Side-chain recognition between a minibinder and a HotDog domain

The target is a HotDog ACOT-type domain-containing protein, named for a fold in which a β-sheet curls around a central helix.

Target sequence: MNHYKLVLPEYLNPGGSLFGGYLLKWIDEVAFITANLEFPGNRLVTIALDDVLFKYRITNGEILRFQVNQTRLGTTSVAYNVQVFAEGENKDRMVFETQITFVNTCSEGQKAPLIHEGNKTAC

The binder has 69 residues, with a long loop connecting two helices that face the target.

Starting binder sequence: GKQEEKEFKRLAKIQEAAAKKAKKQFAKKYPGFDNPDDEDEGVNYDFGREDFAEFIEMFMRNVAKMMAQ

Co-folded model of the target and the binder:
Amino acid sequence: MNHYKLVLPEYLNPGGSLFGGYLLKWIDEVAFITANLEFPGNRLVTIALDDVLFKYRITNGEILRFQVNQTRLGTTSVAYNVQVFAEGENKDRMVFETQITFVNTCSEGQKAPLIHEGNKTAC
Amino acid sequence: GKQEEKEFKRLAKIQEAAAKKAKKQFAKKYPGFDNPDDEDEGVNYDFGREDFAEFIEMFMRNVAKMMAQ
């Protein structure tokens, strides 16, 4: 699943690069949206984020494409790879990549089996 | 240019360290964080989607502190 963001001046640090905090926020948001569309009726909580490496500078006016793919499905958890591409004039270049994991929880905060289509009860 | 790229690389290292620290801080407050083992049944995930905003705040605060050094 693909999501898009336009990099605006308000997201930049004084050096003209995208603040890492905005990038991480957007990654969690797009992965959460993907997870909720794939597993409706669950209460998903972010429980893991893989290593954060800022290898490539992201600047004003770039269009970011977030490609979200499921990488692991457990009984109570689901993990996604999030690849971030800067949409360029000549090339679609990857500027960031990480893995993020969600767990389904009940109202009391315990792990609960993921509700798949046809399953109605958690906890 | 070269000057912006050099400063970006310096900031990138700061942000990477800040993120590692934030993960440890968040996991200390919420012990279920950063433990993806499905077989760990005793852990209480008494934090929600809004609590990930707290992780971002920890990260950003750590960046600011490290940049001031």

The site on the target includes a helical stretch from Gly20 to Phe32, a strand from Leu44 to Leu49 and the loop that follows it to Arg57. It extends to the segments Gly74 to Ser77 and Glu108 to Lys111. The binder's first helix lies along the target's Val52 to Arg57, its loop crosses the strand, and its second helix rests against the helical stretch.

All structures and effects on binding described here are a model's predictions, plausible perhaps, but not measured. Each step mutates the best binder so far, called the parent, and is compared with it.

1. E16F+F52H+F59Q. In the starting binder, Glu16 lies against target Leu53 and hydrogen-bonds to the backbone of Phe54. On the second helix, Phe52 contacts target Asp28 and Thr46, while Phe59 covers Gly20, Gly21, Leu24 and Phe54. The variant ranks far lower and is discarded. It has no reliable pose, so new contacts cannot be assigned. Making two aromatic contact residues polar while removing a hydrogen-bonding side chain probably undermines both helical contact faces.

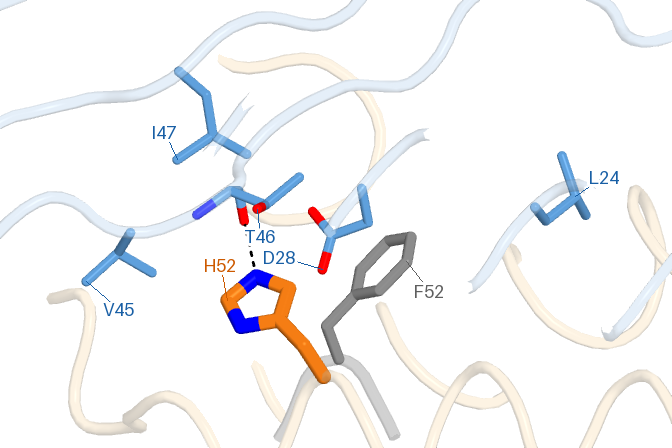
F52H near target Leu24, Asp28 and Thr46, with the old side chain gray, the new one orange and the target's residues blue. Dashes in these pictures mark polar contacts in a single prediction; the description keeps to bonds found in a majority of the models.

2. D38P+F47P+G48N. All three lie in the binder's loop. Asp38 hydrogen-bonds to target Thr75, Thr76 and Ser77, Phe47 rests on target Val45, and Gly48 only grazes it. This variant is predicted to bind better and becomes the parent. Pro38 sits against target Ser77 and Thr101, and its backbone bonds to Lys111, while Pro47 and Asn48 make only light contact. The binder's Glu39 now supplies the hydrogen bonds formerly made by Asp38. The prolines may stiffen the loop in a shape that presents this carboxylate well, though no single mutation can be credited.

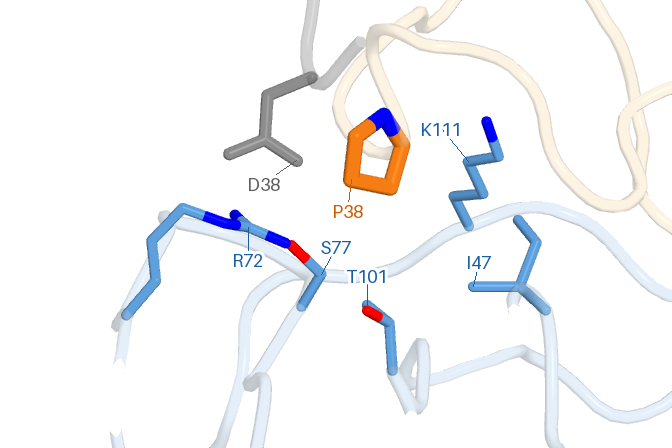
D38P with target Ile47, Arg72, Ser77, Thr101 and Lys111, the old binder superposed on the new pose.

3. F33N+E39R. The parent's Phe33 covers target Ile47 and Ala48. Its Glu39 nestles against target Gly74 to Thr76 and hydrogen-bonds to backbone and hydroxyl groups from Thr75 to Ser77. The result is far inferior by the score, and the parent stays. Neither new residue keeps a stable contact, and the backbone bond between binder Asp34 and target Ile47 disappears. A turn rich in amide and hydroxyl donors suits a carboxylate, and arginine, itself a donor, is probably a poor substitute. The loss of the aromatic ring may add to the cost.

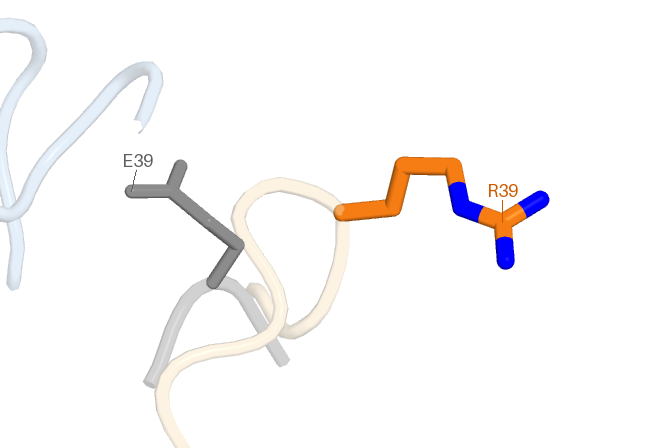
E39R, with the old binder superposed on the new pose and no target residue near enough to be drawn.

4. E4S+D34E+E39R. Binder Glu4 brushes target Arg57, Asp34 bonds to the backbone at target Ile47 and Leu49, and Glu39 occupies the Gly74 to Ser77 turn. Predicted binding is much worse, so the mutations are dropped. Ser4 remains peripheral, while Glu34 and Arg39 lose steady contact. The recurrence of E39R casts suspicion on it, but lengthening Asp34 could also dislodge the loop from the strand.

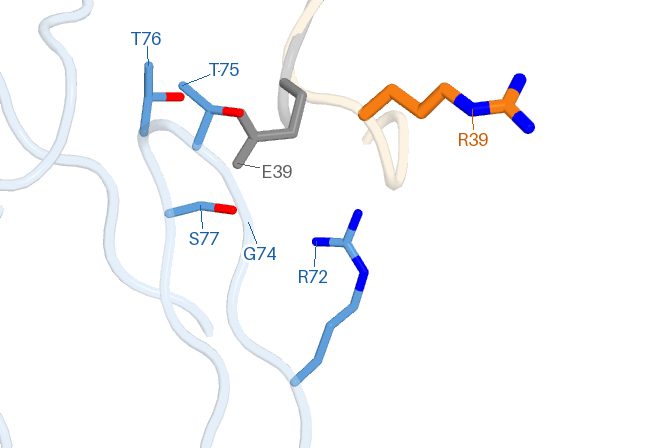
E39R beside target Arg72 and Gly74 to Ser77.

5. E16M+G32Y+P38E. Binder Glu16 contacts target Leu53 and the Phe54 backbone, Gly32 skims Ile47, and Pro38 lies on Ser77 and Thr101. The variant ranks lower and is not kept. Met16 retains the Leu53 contact without the hydrogen bond, and Tyr32 gains packing on target Val45 and Ile47. Glu38 finds no steady partner, however, and neighboring Glu39 loses part of its hold on the turn. The added nonpolar contact apparently does not repay these losses.

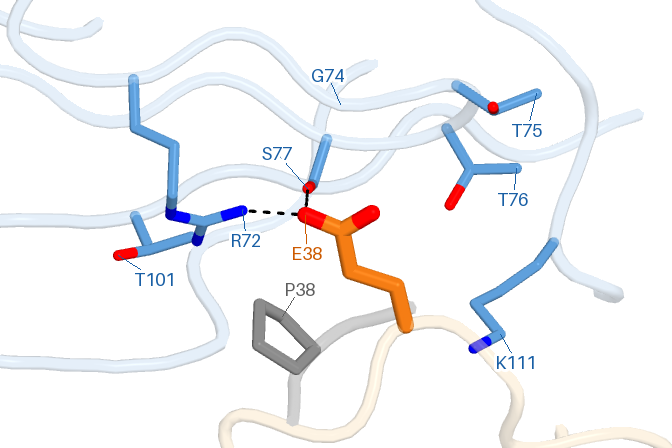
P38E with target Arg72, Gly74 to Ser77, Thr101 and Lys111.

6. P38S+E41D. Besides its packing, binder Pro38 makes a backbone bond to target Lys111, while Glu41 only grazes Thr76 and Lys111. The pair is predicted to bind worse, leaving the parent in place. Ser38 hydrogen-bonds to Lys111 and Asp41 forms a salt bridge with it, but the proline's packing is gone and binder Glu39 leaves target Gly74. As in step 5, this suggests that proline helps seat the loop.

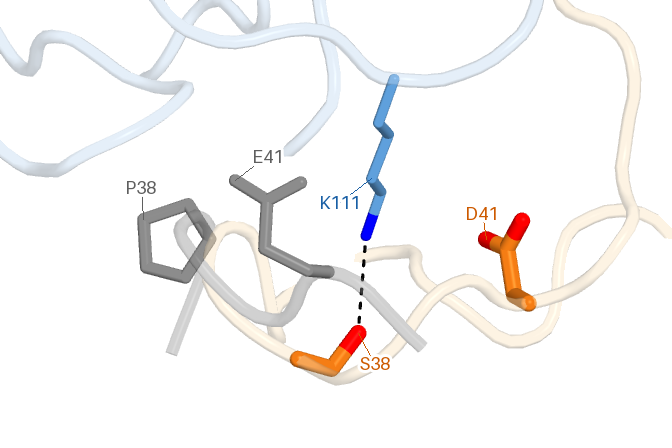
P38S+E41D near target Lys111, the old binder superposed on the new pose.

7. F8Y+Y45E+I56H. Binder Phe8 lies across target Phe54 to Arg57. Tyr45 covers target Val45 to Ile47 and Val103, with hydrogen bonds to the backbone of Thr46 and Gly109, and Ile56 contacts Gly21 and Leu24. The variant ranks much lower and is set aside. Tyr8 gains hydrogen bonds to the target backbone at Phe54 and Tyr56, but Glu45 scarcely reaches Gly109, and His56 shifts to Leu24 and Lys25. Putting polar groups on two largely nonpolar patches is the likely cost.

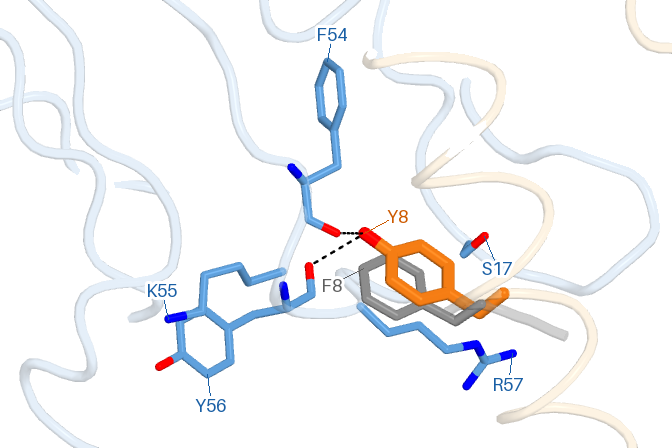
F8Y with target Ser17 and Phe54 to Arg57.

8. E4Q+E39G+Y45F. The binder's Glu4 is at the rim near target Arg57, Glu39 binds the turn, and Tyr45 spans the strand and Gly109. This combination is inferior by the score and is dropped. Gln4 stays marginal, Gly39 offers only a backbone bond to target Lys111, and Phe45 keeps only Ile47. The bonds from binder Asp34 to the strand also vanish. Removing both the carboxylate and the tyrosine hydroxyl plausibly loosens the whole loop.

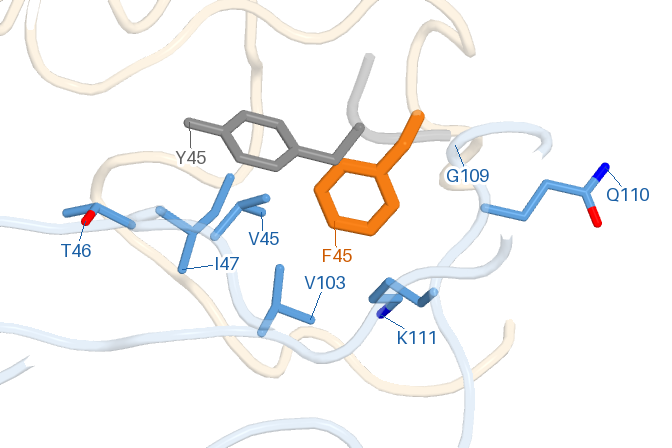
Y45F with target Val45 to Ile47, Val103 and Gly109 to Lys111.

9. A19V+D46V. On the first helix, binder Ala19 touches target Val52, and in the loop Asp46 lies at the fringe of target Glu108. The variant ranks higher and becomes the parent. Val19 keeps the Val52 contact. Val46 settles against target Ile47, Gly109 and Lys111 and pairs its backbone with Gly109, taking over part of the role of binder Tyr45, which now rests only on Gly109. Binder Asn48 gains a hydrogen bond to Glu108. Replacing an acid near another acid with a compact nonpolar group is a likely benefit, although Val19 may also contribute.

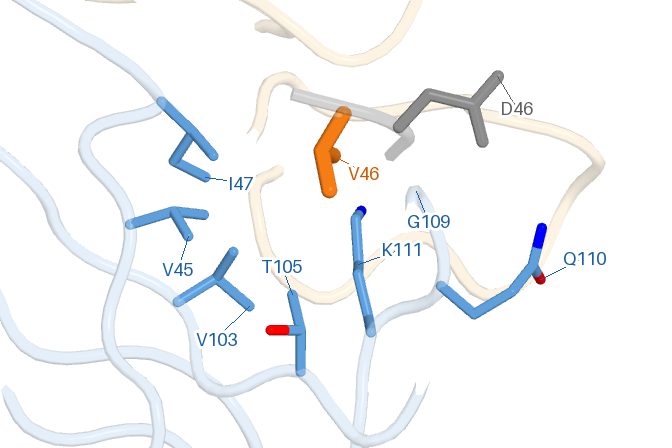
D46V with target Val45, Ile47, Val103, Thr105 and Gly109 to Lys111.

10. A12Y+F33V+R49W. Binder Ala12 sits on target Phe54 and Phe33 on Ile47. Arg49 forms a salt bridge with target Asp28, lies against Phe32 and hydrogen-bonds to Thr46. The variant is predicted to bind far worse and is discarded. Tyr12 spreads over target Phe54 to Tyr56, but binder Phe8 and Glu16 lose contacts along that segment, as though crowded out. Val33 hardly reaches Ile47, and Trp49 touches Asp28 with no charge to complement it.

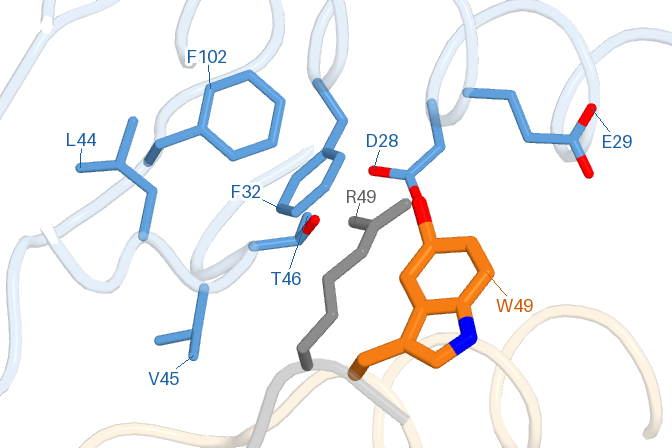
R49W with target Asp28, Glu29, Phe32, Thr46 and Phe102.

11. E4R+A12V+V46K. Binder Glu4 borders target Arg57, Ala12 contacts Phe54, and Val46 fits among Ile47, Gly109 and Lys111. The variant ranks below the parent, which is retained. Arg4 brings a like charge close to Arg57, and Lys46 gives up the valine's packing and backbone bond. Val12 contacts target Lys55 instead of Phe54, and binder Phe8 again loses Phe54, hinting that even modest bulk at position 12 disturbs the helix's fit.

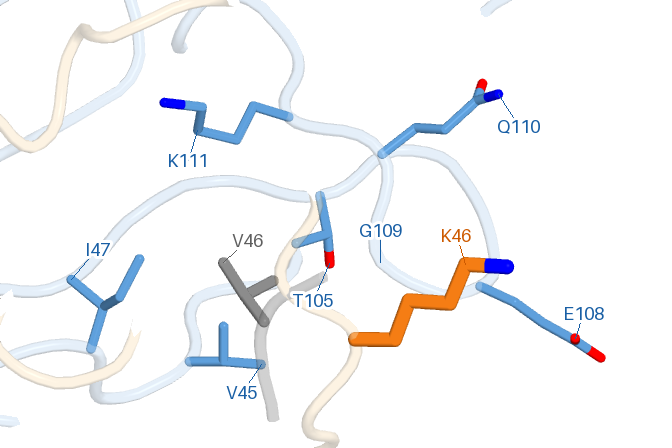
V46K with target Val45, Ile47, Thr105 and Glu108 to Lys111.

12. K23R+R49M. Binder Lys23 lies on target Leu49 and bonds to the backbone of Leu49 and Asp50, while Arg49 engages Asp28, Phe32 and Thr46. Predicted binding is worse, and neither mutation is kept. Arg23 preserves the hydrogen bonds but not the packing, and Met49 retains only Phe32. Like tryptophan, methionine supplies nonpolar surface without a salt bridge, so the charge at position 49 probably matters.

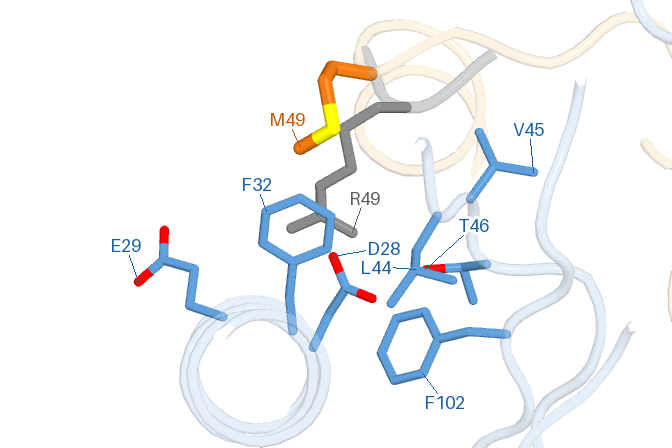
R49M with target Asp28, Glu29, Phe32, Thr46 and Phe102.

13. Y45H+P47H. In the current parent, Tyr45 rests on target Gly109, and Pro47 lightly touches Val45 and Thr46. The variant ranks about level with the parent, which stays. His45 contacts target Gly109 and Gln110, while His47 lies on Val45 and Ile47 and bonds to the Thr46 backbone. These extra contacts bring no evident gain. Position 45 may be more tolerant now that binder Val46 holds the nonpolar patch.

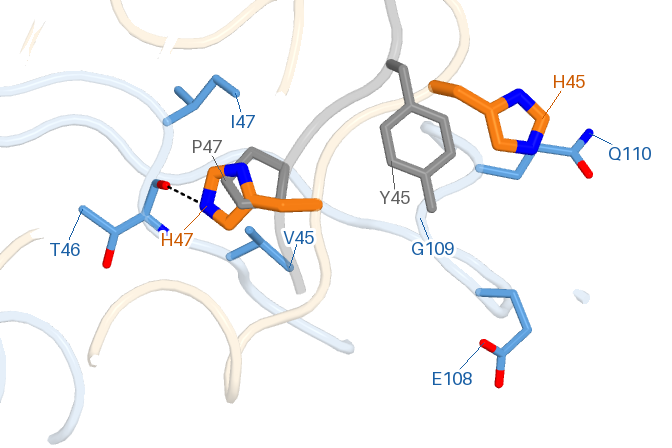
Y45H+P47H with target Val45 to Ile47 and Glu108 to Gln110.

14. E5D+V46I+I56V. Binder Glu5 grazes target Arg57, Val46 contacts Ile47, Gly109 and Lys111, and Ile56 touches Gly21 and Leu24. Conservative as they are, the mutations are together inferior by the score and are dropped. Asp5 has no steady contact, Ile46 keeps the packing but loses the backbone bond to Gly109, and Val56 no longer reaches Leu24. Both nonpolar sites may be sensitive to a single carbon more or less.

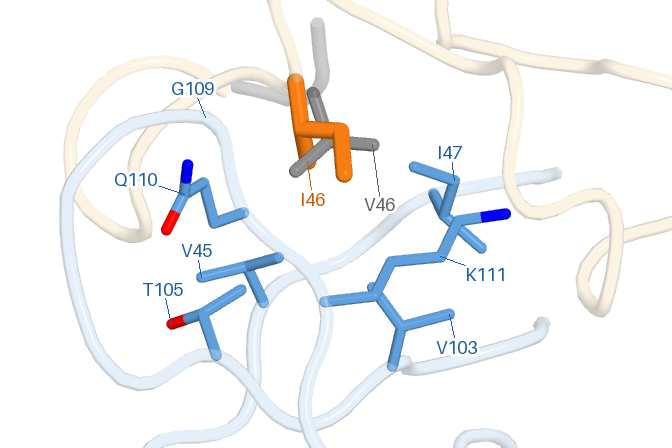
V46I with target Val45, Ile47, Val103, Thr105 and Gly109 to Lys111.

15. E39K+F55N. Binder Glu39 binds the target's Gly74 to Ser77 turn, and Phe55 rests on target Leu49. The variant ranks far lower and is discarded. Its placement is too uncertain for contacts to be read. Lysine, like arginine, presumably cannot accept the turn's hydrogen bonds, and asparagine would remove an aromatic contact from the second helix.

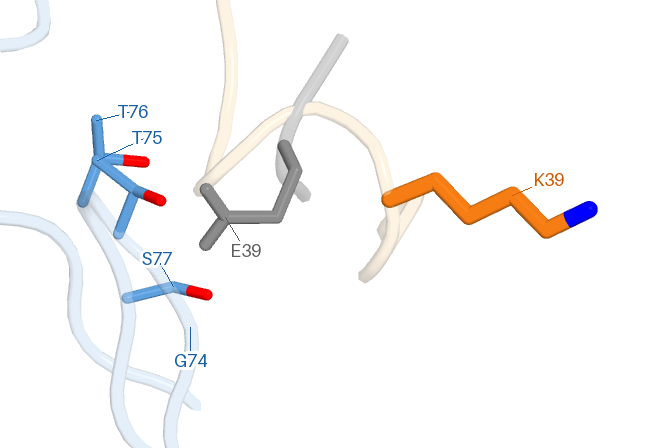
E39K with target Gly74 to Ser77, the variant superposed on the parent's pose.

16. A12F+Q15H+D40F. Binder Ala12 and Gln15 both touch target Phe54, Gln15 also bonds to the Gly20 backbone, and the backbone of Asp40 bonds to Lys111. This variant is predicted to bind much worse and is not kept. Phe40 preserves its backbone bond, but His15 loses the link to Gly20. Phe12 covers target Phe54 to Arg57 while binder Phe8 loses Phe54 and Tyr56, so the new ring seems to compete for surface already occupied.

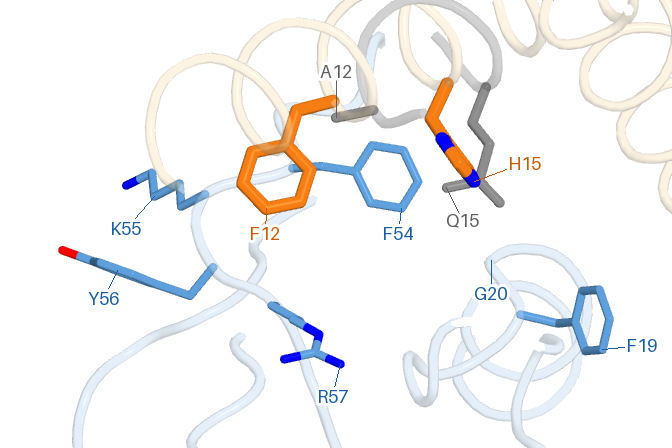
A12F+Q15H with target Phe19, Gly20 and Phe54 to Arg57.

The best design is that of step 9, carrying A19V+D38P+D46V+F47P+G48N. It ranks far higher than the starting binder, and its interface is predicted with confidence.

Final binder sequence: GKQEEKEFKRLAKIQEAAVKKAKKQFAKKYPGFDNPDPEDEGVNYVPNREDFAEFIEMFMRNVAKMMAQ

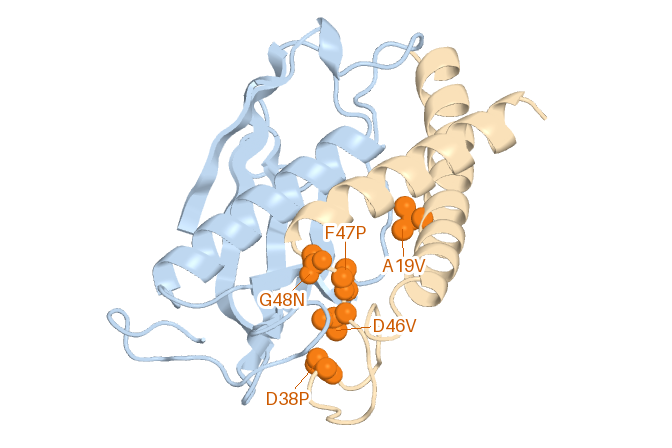
The whole final complex, with the target pale blue, the binder pale orange and side chains that differ from the start as orange spheres.

Because the mutations come in groups, the needs of individual positions are inferences. On the binder's first helix, the predictions favor an aromatic residue at position 8 over target Phe54 to Arg57, with small Ala12 leaving it room. Gln15, Glu16 and Lys23 supply hydrogen bonds to the target's backbone, and a compact nonpolar residue at 19 meets target Val52.

In the binder's loop, they favor Phe33 and Asp34 against the target's strand, proline at 38, and a carboxylate at 39 for the Gly74 to Ser77 turn. Valine suits position 46, between target Ile47 and Gly109, and positions 45 and 47 then tolerate histidine. On the second helix, they favor Arg49 opposite target Asp28, with binder Phe52, Phe55, Ile56, Phe59 and Met60 forming a broad, nonpolar face.

The predictions disfavor a positive charge at binder position 39 or 46, added bulk at 12, loss of charge at 49, and polar or shorter replacements on that nonpolar face. A new contact seems of little value on this target when it costs the loop or either helix an existing hold.